Biochemist: A phenylalanine on a loop of our target, a bacterial GGDEF domain-containing protein, meets two helices of the starting minibinder.
Target: MKQELKIIKRENRELKNEIERLKELVTIDFLTQVYNRHAFSHFLKSACKEVKWTAEHMSRRQRREYFSLLLVDIDDFKKFNDKFGHLYGDKILKKVAKFLKGSVREFDIMARWGGEEFVIILQEATLGQAKKRAEIILKNAQKKLPVTFSIGIIESNPRYSATQIFKKVDRALYAAKSRGKNQIIIV
Starting binder: MTELEREFVRGLSEIFSANPGDEAIQAALDHYQAFAERNGATEPERRRLRKYTTIAAMKHVFKARQ

The two are predicted to dock like this:
């Protein structure tokens, strides 16, 4: 009882410090108004730690700290910039960000990873569920956007660090591009 | 989401809707502490509640920047 209250108070101080640290970082991509790469790296590292902790301390039936990671790249974006100029490219990035933001849920995490790359953590999503979500994203993009996407997907694994899971999904994205773009490759 | 988690998240939503400023972040922290104490939240539950608090707080910060 008294020890539990001490633990909760310590956890609350740590939570406050984490939020304050995130607020002090430049955490938002100015153009697209989603998280930037630095903020996303923090969230991905945290998510992988929770998956590992859960695997070490809970039975398989009790585990809820799993996620899927999507790495999304705009097909032929350089070609659009070369043809129409950077202002048009910036408009496309803003439209894509708004579109993808509408495709995620309240506690999912979305960020711009690089120039034309976006990353998404889908909380409590199996590989199959994440694949279905990505299929809907591709289908809806055909109706709403002048671009298509290549998408790599991986489900969390307690044996993978944030660096390892990202490296694996990046290979899947590369394969999607190599195989003709506008498609999903799962790890 | 469990019923416990839905109740907690509802409380976060009410806090952030009522107060657009950074003062809401302290209220969310107080909510976490009181809620976890009152419900005897287990360590796995507390980890999830803190995750929700961080994500909700950062969304609130984003809105304030617009």
């Amino acid at each position: 009882m008294k020890q539990e209250l001490k633990i909760i108070k310590r956890e609350n101080r740590e939570l406050k410090n984490e939020i304050e640290r995130l607020k002090e970082l430049v955490t938002i991509d100015f153009l697209t108004q989603v998280y930037n790469r630095h903020a996303f790296s923090h969230f991905l590292k945290s998510a992988c730690k929770e998956v590992k902790w859960t695997a070490e301390h809970m039975s398989r039936r009790q585990r809820r700290e799993y996620f899927s990671l999507l790495l999304v790249d705009i097909d032929d974006f350089k070609k659009f910039n070369d043809k129409f100029g950077h202002l048009y490219g910036d408009k496309i990035l803003k439209k894509v960000a708004k579109f993808l933001k509408g495709s995620v849920r309240e506690f999912d995490i979305m960020a711009r990873w690089g120039g034309e790359e976006f990353v998404i953590i889908l909380q409590e999503a199996t590989l199959g569920q994440a694949k279905k979500r990505a299929e809907i994203i591709l289908k809806n993009a055909q109706k709403k956007l002048p671009v298509t996407f290549s998408i790599g997907i991986i489900e969390s694994n307690p044996r993978y660090s944030a660096t390892q899971i990202f490296k694996k999904v990046d290979r899947a994205l590369y394969a999607a591009k190599s195989r003709g773009k506008n498609q999903i490759i799962i790890v | 989401m469990t019923e416990l988690e839905r109740e907690f998240v509802r409380g976060l939503s009410e806090i952030f809707s009522a107060n657009p400023g950074d003062e809401a972040i302290q209220a969310a922290l107080d909510h976490y502490q009181a809620f976890a104490e009152r419900n005897g939240a287990t360590e796995p539950e507390r980890r999830r509640l803190r995750k929700y608090t961080t994500i909700a707080a950062m969304k609130h910060v984003f809105k304030a920047r617009q």

Structural biologist: That is the target's F107, which meets binder helices 1 and 3. Binder helix 2 lies along the target helix bearing I8, L15 and I19. All structures and binding effects here are predicted, not measured.

Biochemist: Take each trial against the incumbent, the best design so far. Swaps name binder residues, and whatever they touch is the target's. What about Y32W and T53L? Y32 hydrogen-bonds to E11 and touches N12 and L15; T53 meets L15.

Structural biologist: The modelled interface improves, and both carry forward. Tryptophan gives up the hydrogen bond but also reaches I8, while leucine stays on L15. Broader nonpolar cover probably helps, though neither swap is isolated.

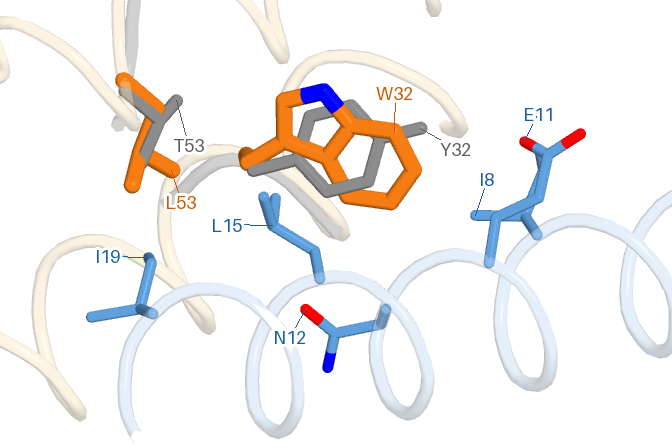
Y32W and T53L near target I8, E11, N12 and L15, with old side chains gray, new ones orange and target residues blue. Here and below, any dashes link polar atoms that lie close in one sampled model; the text goes by what most predictions agree on, which may be fewer bonds.

Biochemist: L29Q, E43Y and Q66R? L29 rests on L15 and K16, E43 on W53 near the like-charged E11, and Q66 hydrogen-bonds to Q33.

Structural biologist: The modelled interface deteriorates sharply, with no reliable placement of the binder. Losing leucine's nonpolar surface is one possible cause.

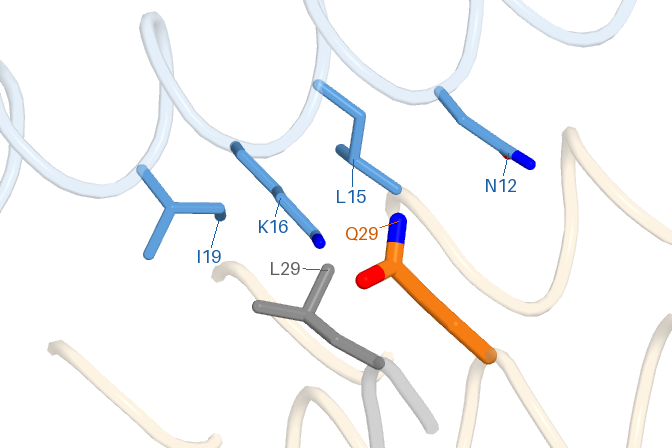
L29Q near target N12, L15, K16 and I19.

Biochemist: V9R, W32Y and R47Y? V9 touches F107, W32 spans I8 to L15, and R47 pairs with E50 beside W53.

Structural biologist: A large deterioration in the model. Arginine adds a salt bridge to E106, but the binder's Y32 loses I8 and L15, and its Y47 loses W53 and the E50 bridge. Those losses may outweigh the gain.

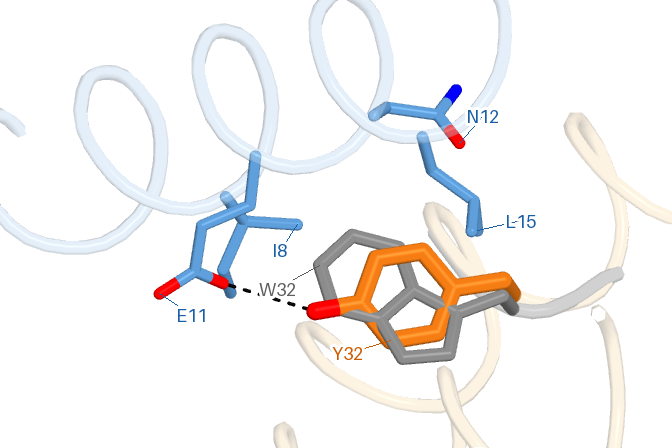
W32Y near target I8, E11, N12 and L15.

Biochemist: R46H and R48Y? R46 touches I8 and forms a salt bridge with E11; R48 forms one with E65, close to the positive R64.

Structural biologist: The modelled interface deteriorates badly. The binder shifts, and histidine finds no lasting partner. Tyrosine hydrogen-bonds to R64 and the E65 backbone, apparently too little to replace the charge pairs.

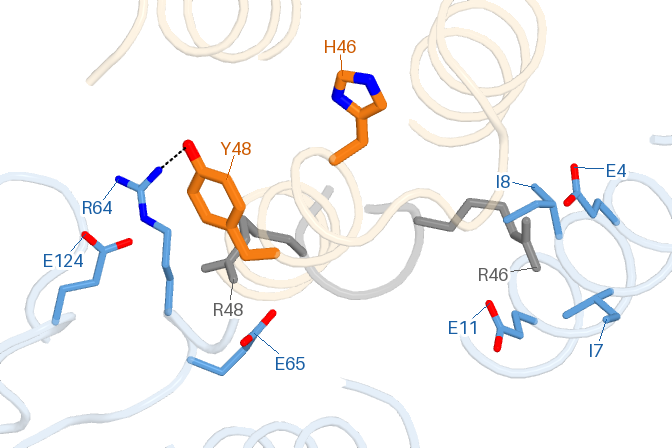
R46H and R48Y near target I8, E11, R64 and E65.

Biochemist: Q26I and R46K? Q26 hydrogen-bonds to K16, and R46 has I8 and E11.

Structural biologist: Here the modelled interface deteriorates. Isoleucine loses the hydrogen bond; lysine keeps the E11 bridge but leaves I8. Charge alone may not replace arginine, though either swap could be responsible.

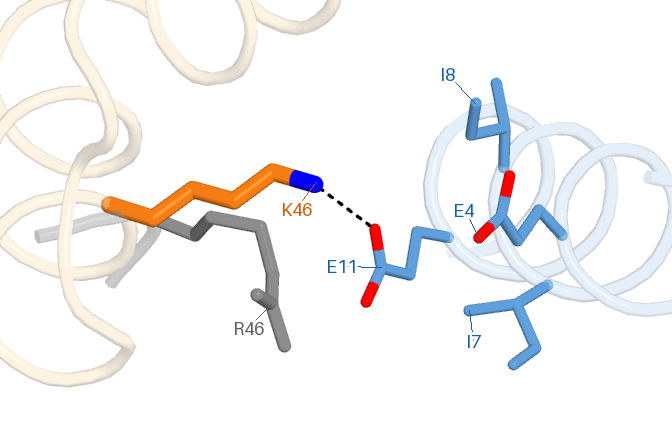
R46K near target I7, I8 and E11.

Biochemist: E5Q, L29D and F62M? E5 pairs with R64, L29 covers L15 and K16, and F62 meets I28 and Y35.

Structural biologist: The deterioration in the model is severe. The binder moves, glutamine loses R64, and aspartate only grazes N12. Methionine finds L22 and F43, among others, but carboxylate is probably a poor substitute for leucine beside L15.

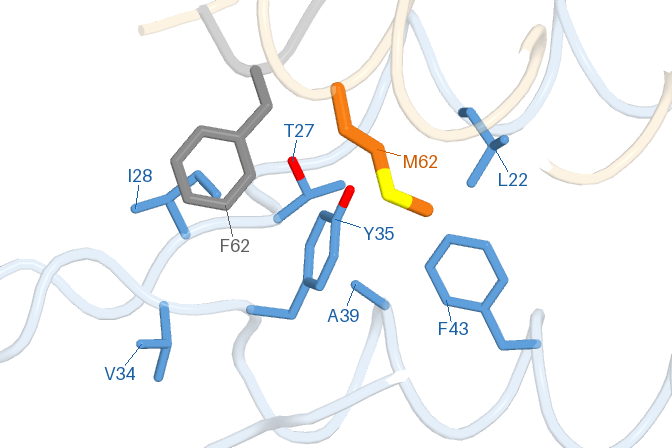
F62M near target L22, I28, Y35 and F43.

Biochemist: V9A and R50Q? V9 sits against F107; R50 touches L15 and pairs with E18.

Structural biologist: The modelled interface improves, so both join the incumbent. Alanine still reaches F107, and glutamine keeps L15 without the salt bridge. The binder's R48 gains a hydrogen bond to the Q62 backbone, but the contacts offer no clear explanation.

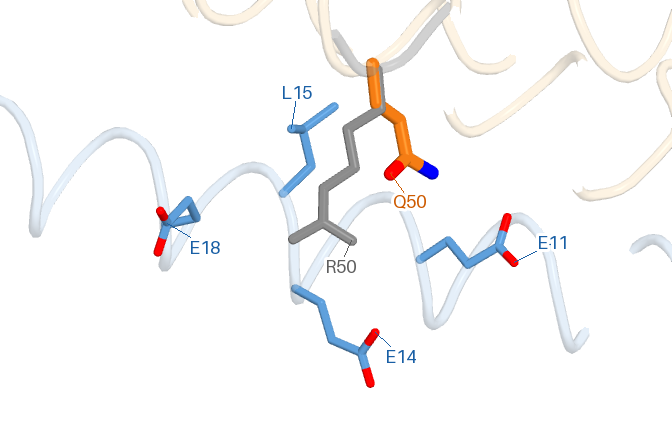
R50Q near target L15 and E18.

Biochemist: E37M and T54I? E37 lies against L5 and I8, while T54 only skims L15, I19 and L22.

Structural biologist: The modelled interface is essentially unchanged, and the incumbent stays. Methionine keeps the same partners and isoleucine settles on L15, so extra hydrophobicity is not automatically rewarded.

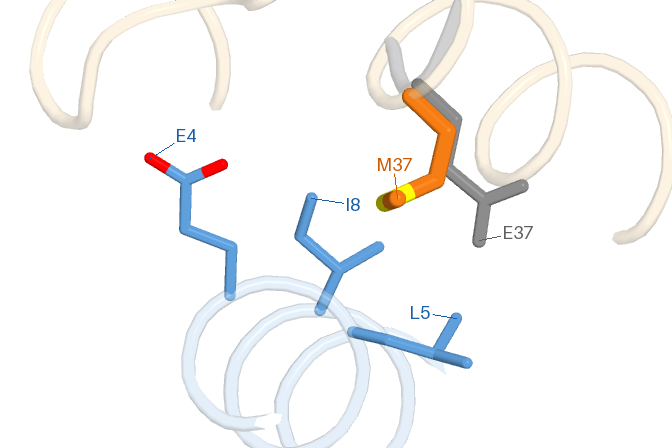
E37M near target L5 and I8.

Biochemist: L29R, A56S and F62L? L29 contacts L15 and K16, A56 brushes F107, and F62 contacts I28 and Y35.

Structural biologist: This modelled interface deteriorates. Arginine adds I19 and an N12 hydrogen bond, serine changes little, and leucine adds V26. However, the binder's Q26 loses its bond to K16, perhaps disturbed by the new positive charge.

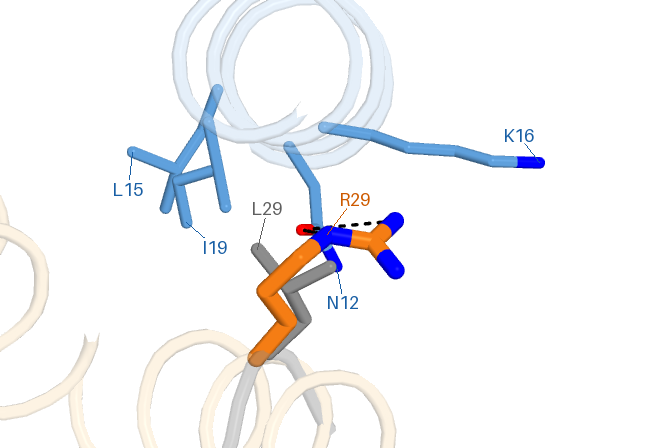
L29R near target N12, L15, K16 and I19.

Biochemist: E5H, E43I and Y52R? The old residues meet R64, W53 and F107, respectively.

Structural biologist: The model shows a steep deterioration. The binder is displaced, and only the arginine keeps its partner. Both replacements of binder E5 lose the R64 bridge, suggesting that the acid matters.

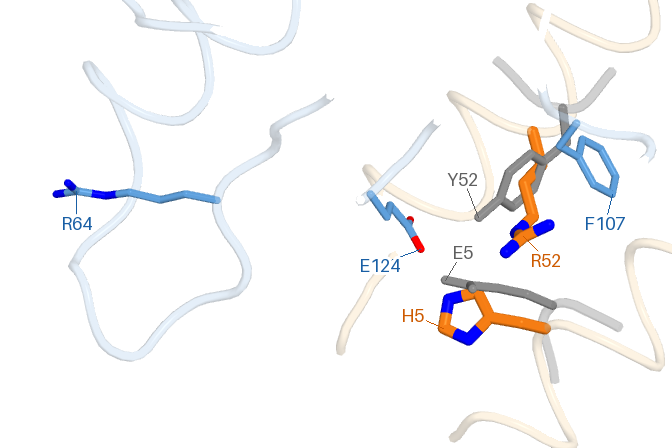
E5H and Y52R near target R64, F107 and E124.

Biochemist: L29R with K51R? L29 has L15 and K16; K51 hardly reaches Q123.

Structural biologist: The modelled interface deteriorates greatly. The binder's R51 meets E50 and hydrogen-bonds to S46, but its R29 touches only N12 and its W32 leaves L15. Uncovering L15 may be the cost.

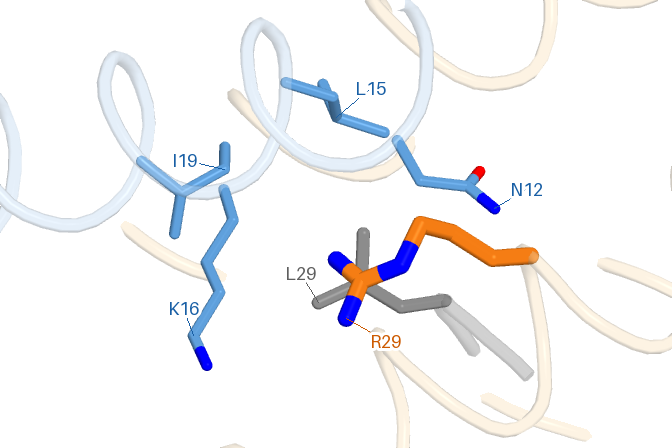
L29R near target N12, L15 and K16.

Biochemist: And L29R with E37M, whose old partners are L15 and K16, and L5 and I8?

Structural biologist: The modelled deterioration is again large. Methionine keeps its contacts; arginine hydrogen-bonds to N12 but leaves L15. Since E37M appeared in a neutral trial, L29R is the likelier cause, and all its variants lose the bond from binder Q26 to K16.

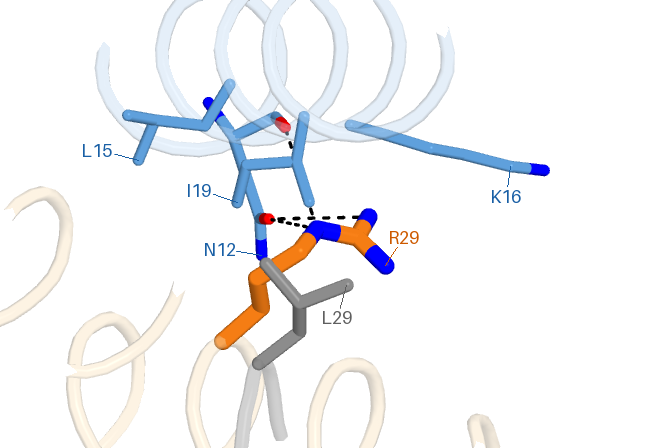
L29R beside target N12, L15, K16 and I19.

Biochemist: M58F and F62M? M58 nestles among L22, K23, V26 and F43, and F62 against I28 and Y35.

Structural biologist: The modelled interface deteriorates markedly. The new methionine keeps I28 and Y35, while phenylalanine trades K23 and V26 for T27 and Y35. A rigid ring may fit less well than a flexible chain.

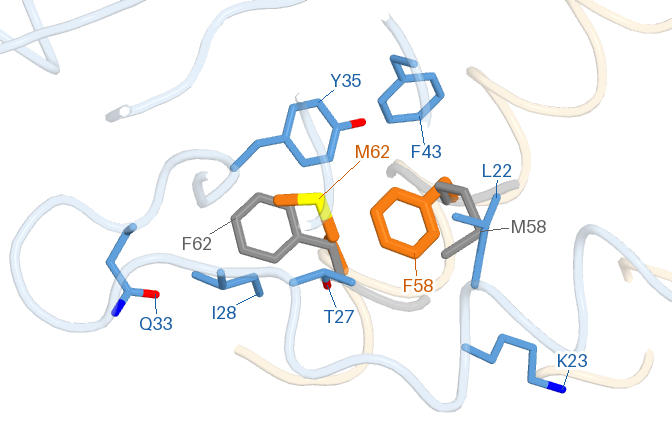
M58F and F62M near target L22, I28, Y35 and F43.

Biochemist: W32F, R48E and I55K? W32 covers I8 through L15, R48 engages Q62, R64 and E65, and I55 lies on F107 and I109.

Structural biologist: The model deteriorates drastically and yields no trustworthy arrangement. An acid facing E65, a charge against nonpolar residues and a smaller ring could each contribute.

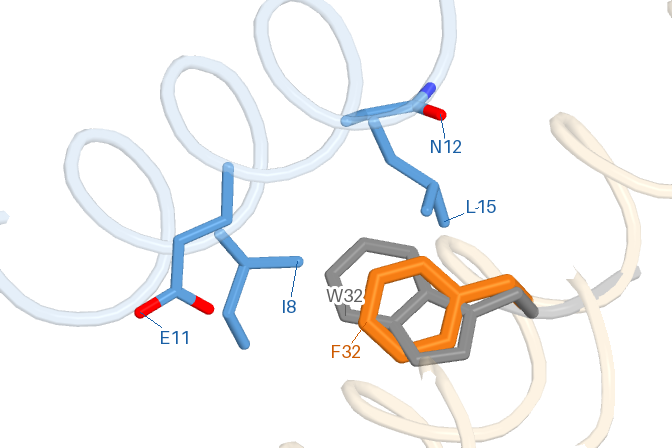
W32F near target I8, E11, N12 and L15, overlaid on the earlier design's pose.

Biochemist: L29F, R47E and Y52N? L29 touches L15 and K16, R47 has E50 and W53, and Y52 meets F107.

Structural biologist: Another major deterioration in the model, leaving the binder's position uncertain. Glutamate would plausibly repel E50, and asparagine offers F107 no ring. The phenylalanine cannot be judged separately.

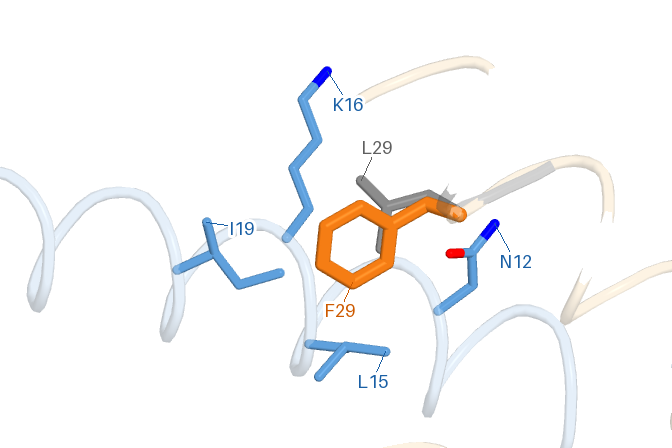
L29F near target L15, K16 and I19, overlaid on the earlier design's pose.

Biochemist: K51R and K59R? K51 skims Q123, and K59 hydrogen-bonds to the E106 backbone.

Structural biologist: The modelled interface deteriorates heavily. Yet the binder's R51 meets E50 and bonds to Q123, and its R59 keeps the backbone bond and adds an E106 salt bridge. These contacts do not explain the result.

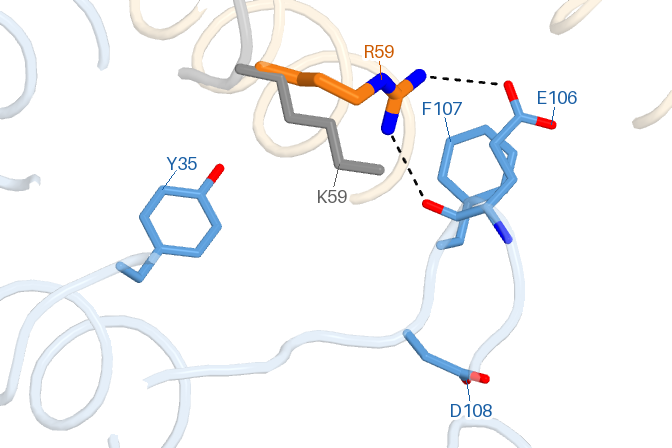
K59R near target E106, F107 and D108.

Biochemist: K51R, T54I and F62L? K51 is marginally near Q123, T54 skims L15, I19 and L22, and F62 rests on I28 and Y35.

Structural biologist: The modelled interface improves, and all three are kept. Arginine meets E50, isoleucine touches L15 and E18, and leucine adds V26. Closer nonpolar fit may help, but each swap also appeared in a neutral or poorer trial, so none earns the credit alone.

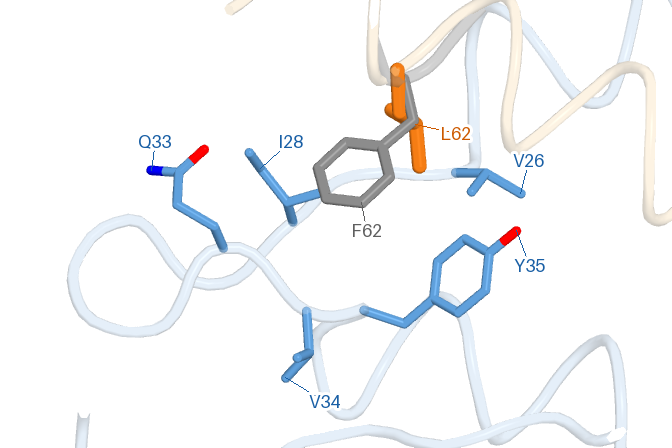
F62L near target V26, I28 and Y35.

Biochemist: Which design is best overall?

Structural biologist: That one, with V9A, Y32W, R50Q, K51R, T53L, T54I and F62L. Its predicted interface is confident and far better than the starting one.
Final binder: MTELEREFARGLSEIFSANPGDEAIQAALDHWQAFAERNGATEPERRRLQRYLIIAAMKHVLKARQ

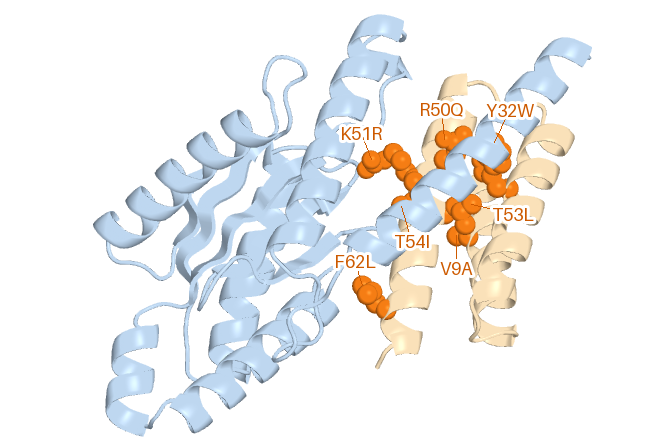
The whole final complex, target pale blue and binder pale orange, with side chains that differ from the start as orange spheres.

Biochemist: So what does this target want?

Structural biologist: The predictions favor nonpolar cover along its I8 and L15 helix, from the binder's L29, W32 and I54. They favor binder M58 and L62 in the patch formed by L22, V26, I28, Y35 and F43, and binder A9, Y52 and I55 around F107. Among charges, they favor binder E5 opposite R64, and arginines at 46, 47 and 48 opposite E11, E50 and E65.

They argue against polar or charged residues at binder position 29, smaller rings at 32, reversing those arginines' charges, and adding salt bridges for their own sake. Because swaps always come in groups, each single-position preference remains an inference.